Scientist: The target is a DUF501 domain-containing protein from Halobacteroidaceae: MKCTKRDLEILEKQLGRKPRNVVEIATRCKNTNPQVIVTSPILEKKDSVGIFPTTFWLACPELNYRISKLESKGLVQEIQDEILSDEELSRQLEEAHKNYANYRLNLVDKDRLEELKSNNYGQYKVLKDSGVGGILEFDGIKCLHTHYAHYLVDKINPVGKKVDELLVEEYGTTEIEECCVDCSSSEED

The starting binder is a 125-residue nanobody: EVQLVESGGGVVQPGGSLRLSCAASGFTFSKYDMSWVRQAPGKGPEWVSSVGPSGRSTYYADSVKGRFTISRDNSKNTLYLQMNSLRPEDTALYYCARDLGFVLDPFDDSDSGHSSQGTLVTVSS

Backbone model:
Amino acid sequence: MKCTKRDLEILEKQLGRKPRNVVEIATRCKNTNPQVIVTSPILEKKDSVGIFPTTFWLACPELNYRISKLESKGLVQEIQDEILSDEELSRQLEEAHKNYANYRLNLVDKDRLEELKSNNYGQYKVLKDSGVGGILEFDGIKCLHTHYAHYLVDKINPVGKKVDELLVEEYGTTEIEECCVDCSSSEED
Amino acid sequence: EVQLVESGGGVVQPGGSLRLSCAASGFTFSKYDMSWVRQAPGKGPEWVSSVGPSGRSTYYADSVKGRFTISRDNSKNTLYLQMNSLRPEDTALYYCARDLGFVLDPFDDSDSGHSSQGTLVTVSS
């Protein structure tokens, strides 16, 4: 989804600071505000280039709040244990990590990627091999926010699926009815 | 709150060795990737090395591969960097970071900064 000037203004209010390096809006909430955003894995600097393996970010403040409450209950460890003890769920988690890595690589121009591979192979290898949120070992998970952001985009993340089910159980829905910013606009697009 | 305290820096001759340590607190150390980052005078931060939560997966910048070894001891909440065959171009402030370390917050323009003091390594004859 194309990122508009209005989207950037809303994101600034959602984040509490000016958004940078946003490539697109991956999903939107019921009020058409950014829900998941995509950032570039390459951060251009004056004299160098940085690598940013986290690609999907959960922008919705209410979803972030609700998921933070789940994390405070110790559910990160509980979900990890459940998934890693189940052979099929473990396979799904590995595929989710691979899907994430492939999506991230595809955001980088082929010429730029070849330049990185030739001049900064270690950084290239991290972008190629790391999983959801940049995790280096696929038998673990990142925070629930990161996995849920991935799940909202592609529905293949088993951690994100568990989060979705828990949000429905706790709140009855994953849809956010309240507008996170002033949505007194009459525009449909 | 996350706290990372580096130590082990100093002045060493070219070809020498140093071992850096990073003591971690305020988070479950064994669940995070950890990294070493360095910043030479007048330059931006440069990623050096990263290690996965178990210590099995290690990654190195090309400039240090074969000379530096990253490791961790999860029972002591401590990250290490063994630096061998040191060169003058390794002179920098070294600091550790949770996660990949060379990843800057894409929403923050203070990408040359860090929250810890680091430990200074000077390689000179």

Where do they meet?

Colleague: Mostly along target loops. The binder's CDR2 loop surrounds target Glu137, its Asp33 and Tyr59 meet target Leu136, and CDR3 reaches target Lys142, Phe52, Pro53 and Trp57. Numbering is sequential along each chain, with no antibody scheme. Every structure and outcome here is a computed prediction, with no laboratory measurement behind it.

Scientist: Should I expect mutating the binder's glycine 52 to arginine to boost binding?

Colleague: No, expect a steep decline. This CDR2 glycine lightly brushes target Leu136 and Glu137, and with arginine the binder has no reliable placement. There is probably too little room for a long side chain.

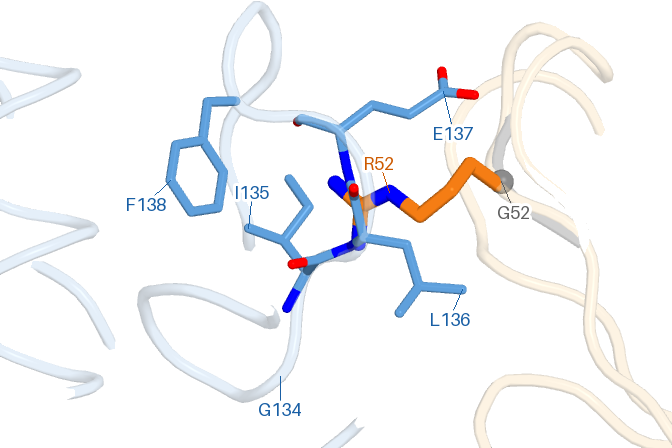
Glycine 52 to arginine, overlaid on the earlier pose, with the old residue gray, the new orange, and target Gly134 through Phe138 blue. Here and below, any dashes link polar atoms that lie close in one sampled model; the text counts only contacts that most of the models share.

Scientist: Is binding gained or reduced with tyrosine 59 to tryptophan?

Colleague: Greatly reduced, in the prediction. The tyrosine, on the flank of CDR2, rests against target Lys125, Val126 and Leu136. The tryptophan candidate finds no convincing pose, suggesting that the larger ring doesn't fit.

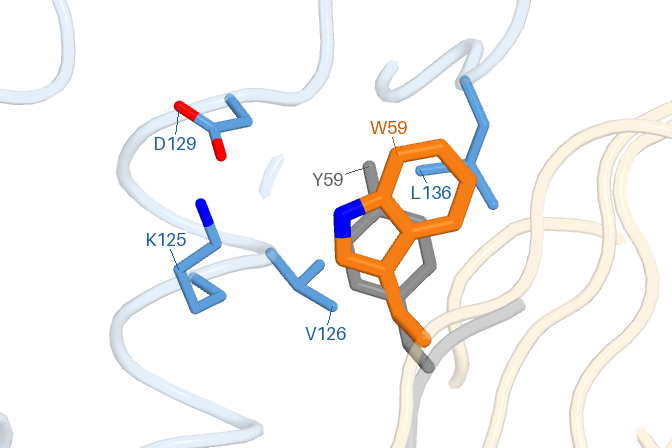
Tyrosine 59 to tryptophan, beside target Lys125, Val126, Asp129 and Leu136.

Scientist: Were the binder to carry proline 106 to arginine, how would it fare?

Colleague: Likely worse than the current lead, which is still the starting design. This CDR3 proline lies against target Phe52 and Trp57, while the arginine candidate's pose is uncertain. A rigid, nonpolar ring may suit that aromatic patch better than a flexible, charged chain.

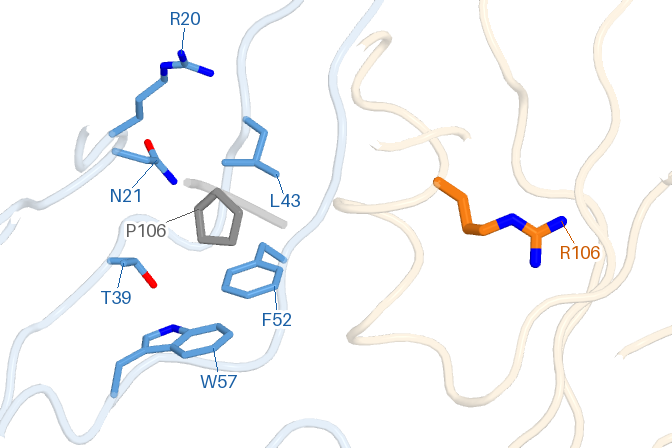
Proline 106 to arginine, overlaid on the earlier pose near target Arg20, Phe52 and Trp57.

Scientist: Does lysine 31 to arginine hurt or help?

Colleague: It helps predicted binding, and this candidate becomes the current lead. In CDR1, the lysine only grazes target Gln77, whereas arginine also reaches Val76, Gln80 and Ile141. Binder Phe107 loses contact with target Thr39. Arginine's broader tip may suit the site, though such faint contacts hardly explain the gain.

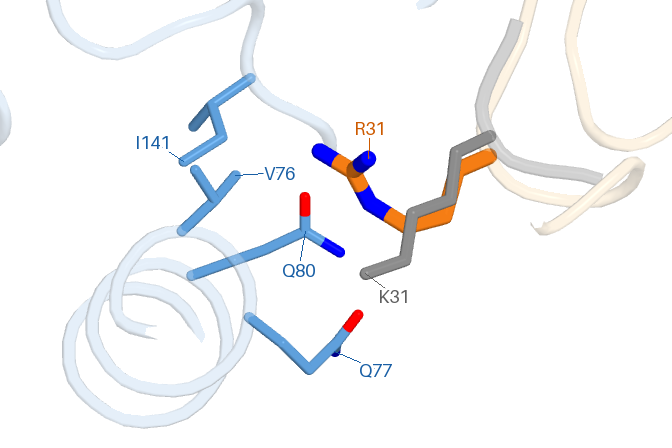
Lysine 31 to arginine, with target Val76, Gln77, Gln80 and Ile141.

Scientist: Could leucine 100 to tryptophan cost the binder some grip?

Colleague: No, the modelled grip tightens, and the mutation joins Arg31 in the current lead. The CDR3 leucine sits against target Pro53, Gly134 and Leu136. Tryptophan keeps Pro53 and Leu136, reaches Val126 and hydrogen bonds to the Gly134 backbone. A broad ring with a hydrogen bond donor seems to suit this mixed surface. Binder Leu104 also gains contact with target Ile51, and binder Pro106 with target Thr39 and the Arg20 backbone.

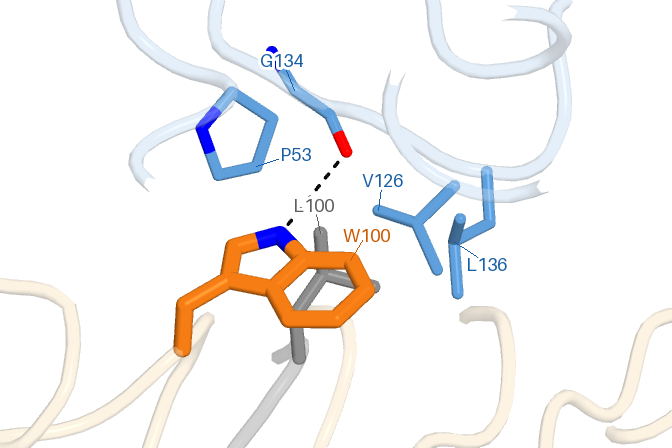
Leucine 100 to tryptophan, among target Pro53, Val126, Gly134 and Leu136.

Scientist: Should I expect a boost from arginine 31 to threonine?

Colleague: No, expect a large drop. In the current lead, Arg31 now lies against target Val76 and Lys142 and hydrogen bonds to Gln77, Gln80 and the Ile141 backbone. Threonine holds no lasting contact, presumably because it is too short to cross the gap.

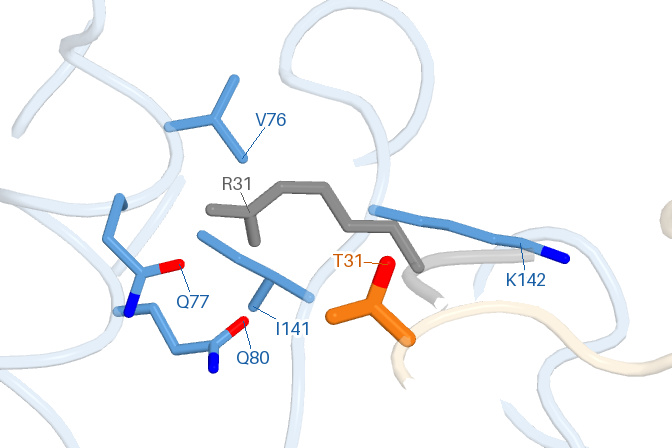
Arginine 31 to threonine, with target Val76, Gln77, Gln80, Ile141 and Lys142.

Scientist: Is binding gained or reduced with glycine 55 to tyrosine?

Colleague: Predicted binding is sharply reduced. The glycine only skims target Glu137, but its CDR2 neighbours hydrogen bond to that residue. With tyrosine, no dependable pose emerges. The turn may need a backbone shape that glycine adopts more easily.

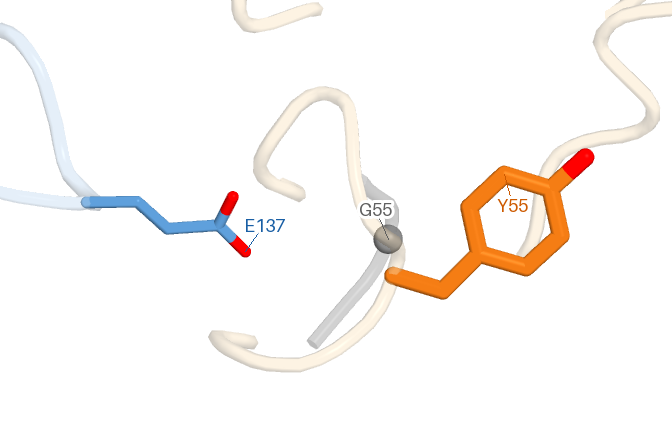
Glycine 55 to tyrosine, near target Glu137.

Scientist: With leucine 104 to methionine, how would the binder compare with the current lead?

Colleague: Likely worse. This CDR3 leucine touches target Ile51 and Phe52, and methionine keeps only Ile51. The salt bridge from binder Arg56 to target Glu137 also goes, as does the backbone bond from binder Pro106 to target Arg20. The branched leucine may seat the loop better.

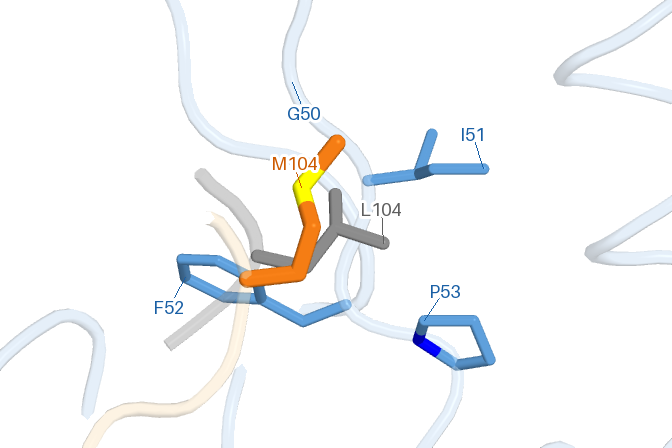
Leucine 104 to methionine, beside target Gly50, Ile51, Phe52 and Pro53.

Scientist: Tell me whether aspartate 105 to phenylalanine hurts or helps.

Colleague: Neither, as computed, so aspartate stays. This CDR3 position gives up a salt bridge with target Arg17 for contact with target Trp57 and a hydrogen bond from its backbone to target Arg20. The trade may simply balance out.

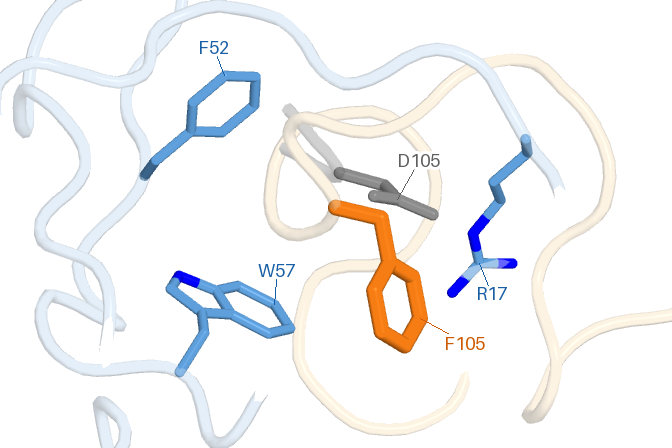
Aspartate 105 to phenylalanine, with target Arg17, Phe52 and Trp57.

Scientist: Could aspartate 33 to asparagine loosen the binder's hold?

Colleague: No, the predicted hold is firmer, and Asn33 is carried forward with Arg31 and Trp100. The CDR1 aspartate nestles against target Ile135 and Leu136 and hydrogen bonds to the Leu136 backbone. Asparagine keeps all that and adds a bond to the target's Gly134 backbone, probably because its amide can donate a hydrogen bond. The gain comes despite binder Asp105 losing its salt bridge and Pro106 its backbone bond.

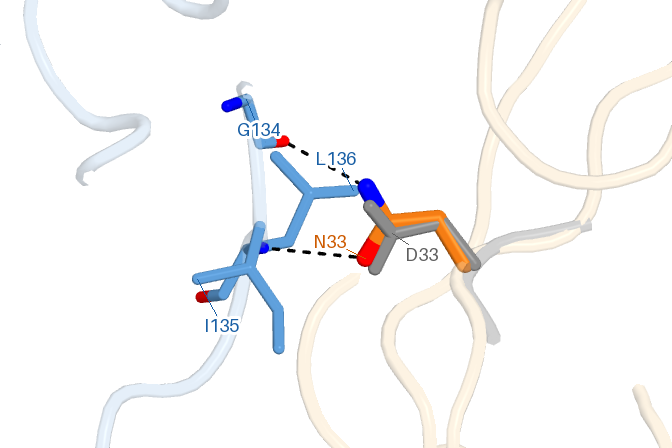
Aspartate 33 to asparagine, alongside target Gly134, Ile135 and Leu136.

Scientist: Should I expect aspartate 108 to glycine to improve binding?

Colleague: No, expect about the same, and the current lead stands. This CDR3 aspartate has no consistent partner, and glycine merely brushes target Arg17. Binder Asp105 settles against target Trp57, with no evident benefit.

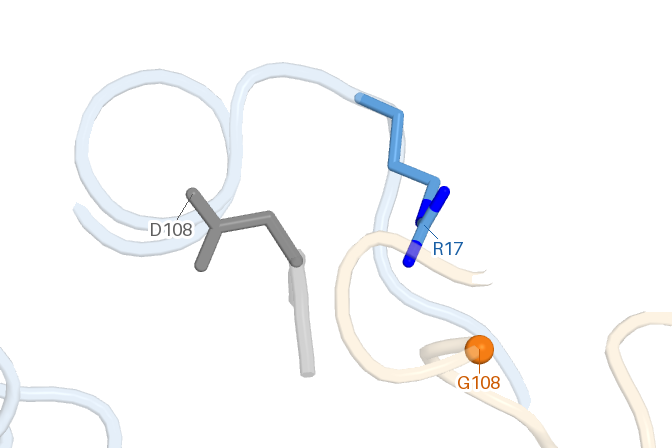
Aspartate 108 to glycine near target Arg17, with the earlier binder overlaid on the new pose.

Scientist: Does the binder gain or lose with tyrosine 32 to glutamine?

Colleague: It loses heavily in the prediction. The CDR1 tyrosine lies along target Lys142 and hydrogen bonds to its backbone, while glutamine scarcely reaches it. Binder Asp99 also loses its packing against that lysine, so the ring may help organize the site. New salt bridges from CDR3 to target Arg17 and Lys45 don't compensate.

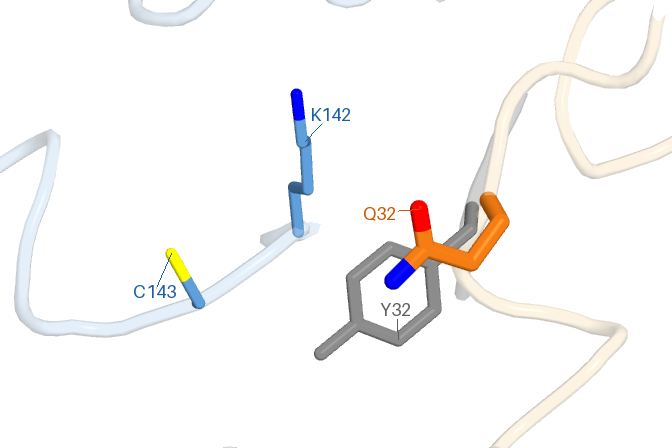
Tyrosine 32 to glutamine, beside target Lys142 and Cys143.

Scientist: Were we to take arginine 31 back to lysine, how would that candidate fare?

Colleague: Likely far worse than the current lead. Lysine hydrogen bonds to target Gln77 but gives up arginine's contacts with Val76, Gln80, Ile141 and Lys142. Taken with threonine, this suggests that the site needs both arginine's reach and its forked hydrogen bonding group. Positive charge alone seems insufficient.

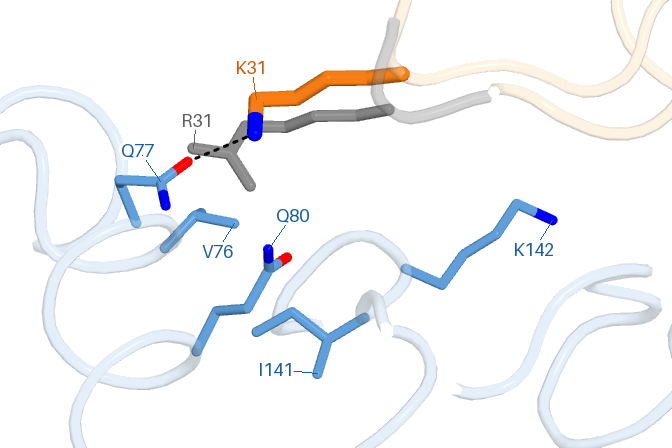
Arginine 31 to lysine, with target Val76, Gln77, Gln80, Ile141 and Lys142.

Scientist: Does asparagine 33 to isoleucine help or hurt?

Colleague: It is expected to hurt badly. Asparagine bonds to the backbone of target Gly134 and Leu136, and the isoleucine candidate cannot be placed with confidence. Unlike aspartate or asparagine, its branched hydrocarbon offers that backbone no polar partner, which may be the cause.

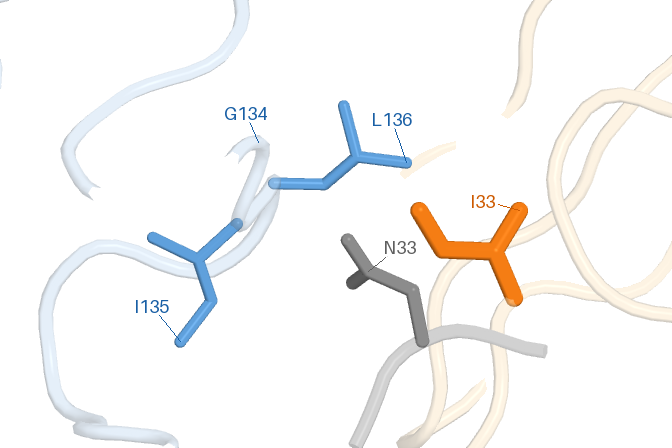
Asparagine 33 to isoleucine, near target Gly134, Ile135 and Leu136.

Scientist: Could tyrosine 59 to leucine cost some grip?

Colleague: Yes, the modelled grip loosens greatly. Leucine still meets target Lys125 and Leu136, but loses Val126 and the hydrogen bond tyrosine makes to Asp129 in the current lead. The binder shifts, its Phe102 meeting target Gln123 and Val126 as its Trp47 leaves them. Since tryptophan also fares poorly, tyrosine's particular size and hydroxyl seem to matter.

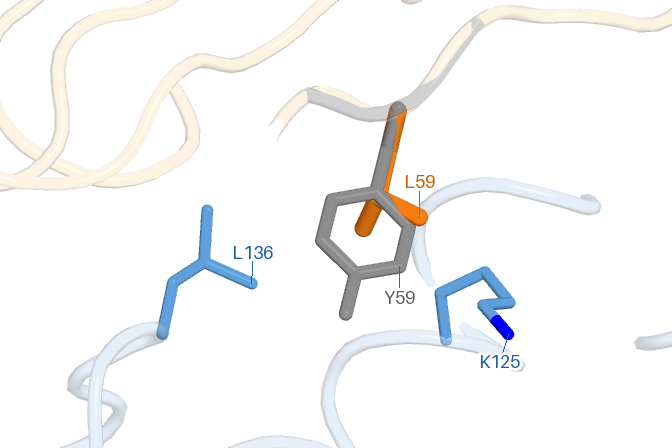
Tyrosine 59 to leucine beside target Lys125 and Leu136, with the earlier binder overlaid on the new pose.

Scientist: Would you expect a boost from serine 112 to tyrosine?

Colleague: No, I'd expect little change, and the mutation isn't kept. Neither residue makes a stable contact from this spot late in CDR3, so the ring apparently has nothing to engage.

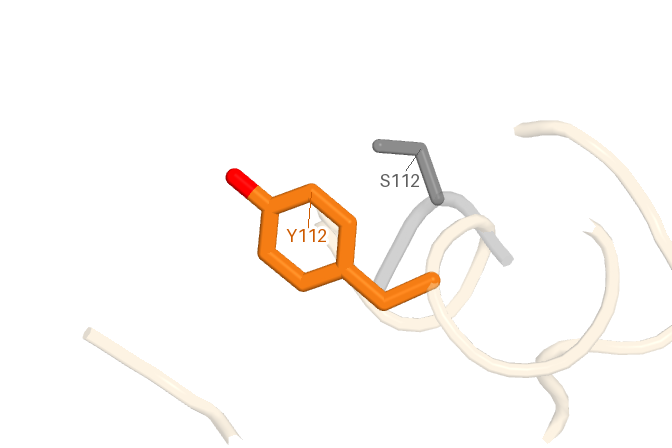
Serine 112 to tyrosine, with the earlier binder overlaid on the new pose and no target residue near enough to draw.

Scientist: Is binding gained or reduced with aspartate 99 to serine?

Colleague: Much reduced, as computed. At the start of CDR3, aspartate lies against target Lys142 and forms a salt bridge with it. The short, neutral serine hardly touches it. Binder Tyr32 also loses its packing there, and binder Arg31 its bond to target Ile141, suggesting that the charge pair steadies its surroundings.

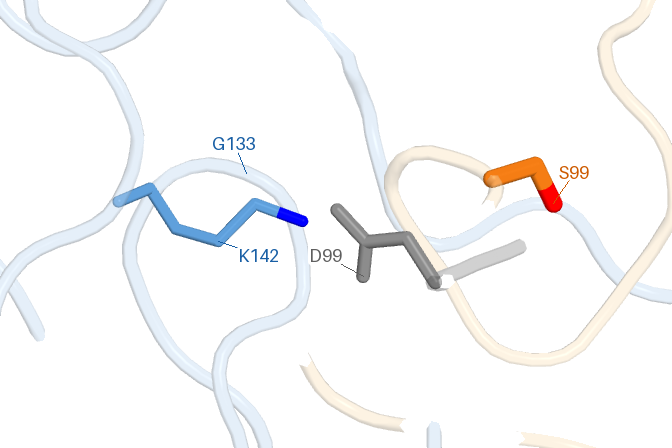
Aspartate 99 to serine, with target Gly133 and Lys142.

Scientist: If the binder carried aspartate 105 to isoleucine, how would it fare?

Colleague: Likely on par with the current lead, which stays. Aspartate now only grazes target Trw57's ring, and isoleucine only grazes target Arg17. As with phenylalanine, this position seems to care little about its side chain.

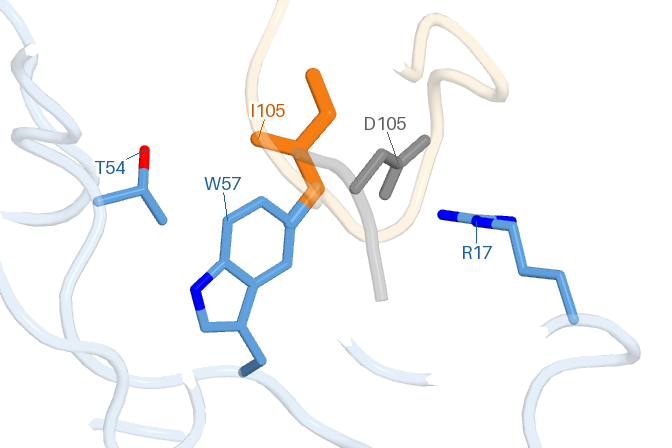
Aspartate 105 to isoleucine, near target Arg17, Thr54 and Trp57.

Scientist: Which candidate ranks best overall?

Colleague: The one combining lysine 31 to arginine, aspartate 33 to asparagine and leucine 100 to tryptophan. It is predicted to bind far better than the start, with a confidently modelled interface: EVQLVESGGGVVQPGGSLRLSCAASGFTFSRYNMSWVRQAPGKGPEWVSSVGPSGRSTYYADSVKGRFTISRDNSKNTLYLQMNSLRPEDTALYYCARDWGFVLDPFDDSDSGHSSQGTLVTVSS

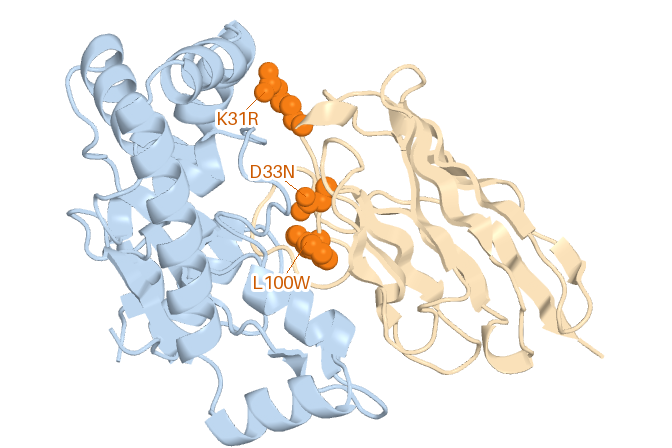
The whole final complex, with the target pale blue, the binder pale orange, and the side chains that differ from the start as orange spheres.

Scientist: So what does this target want from a binder?

Colleague: The predictions favor a close fit to the target stretch from Gly134 to Lys142. Binder Asn33 and Trp100 supply hydrogen bonds to its backbone, with the tryptophan also covering nonpolar residues nearby. Binder Tyr32 and Asp99 give target Lys142 an aromatic ring and a negative charge, Arg31 reaches the target's Gln77 and Gln80, and Tyr59 fits the target helix around Val126. Binder Ser54, Arg56 and Ser57 hold target Glu137, though no mutation tests them directly.

The predictions also favor nonpolar binder Leu104 and Pro106 against target Phe52 and Trp57. They disfavor bulky replacements for binder Gly52 and Gly55, a nonpolar residue at 33, a larger or smaller one at 59, and loss of the arginine at 31, the ring at 32 or the charge at 99. Binder positions 105, 108 and 112 tolerate the mutations tried, with no predicted gain.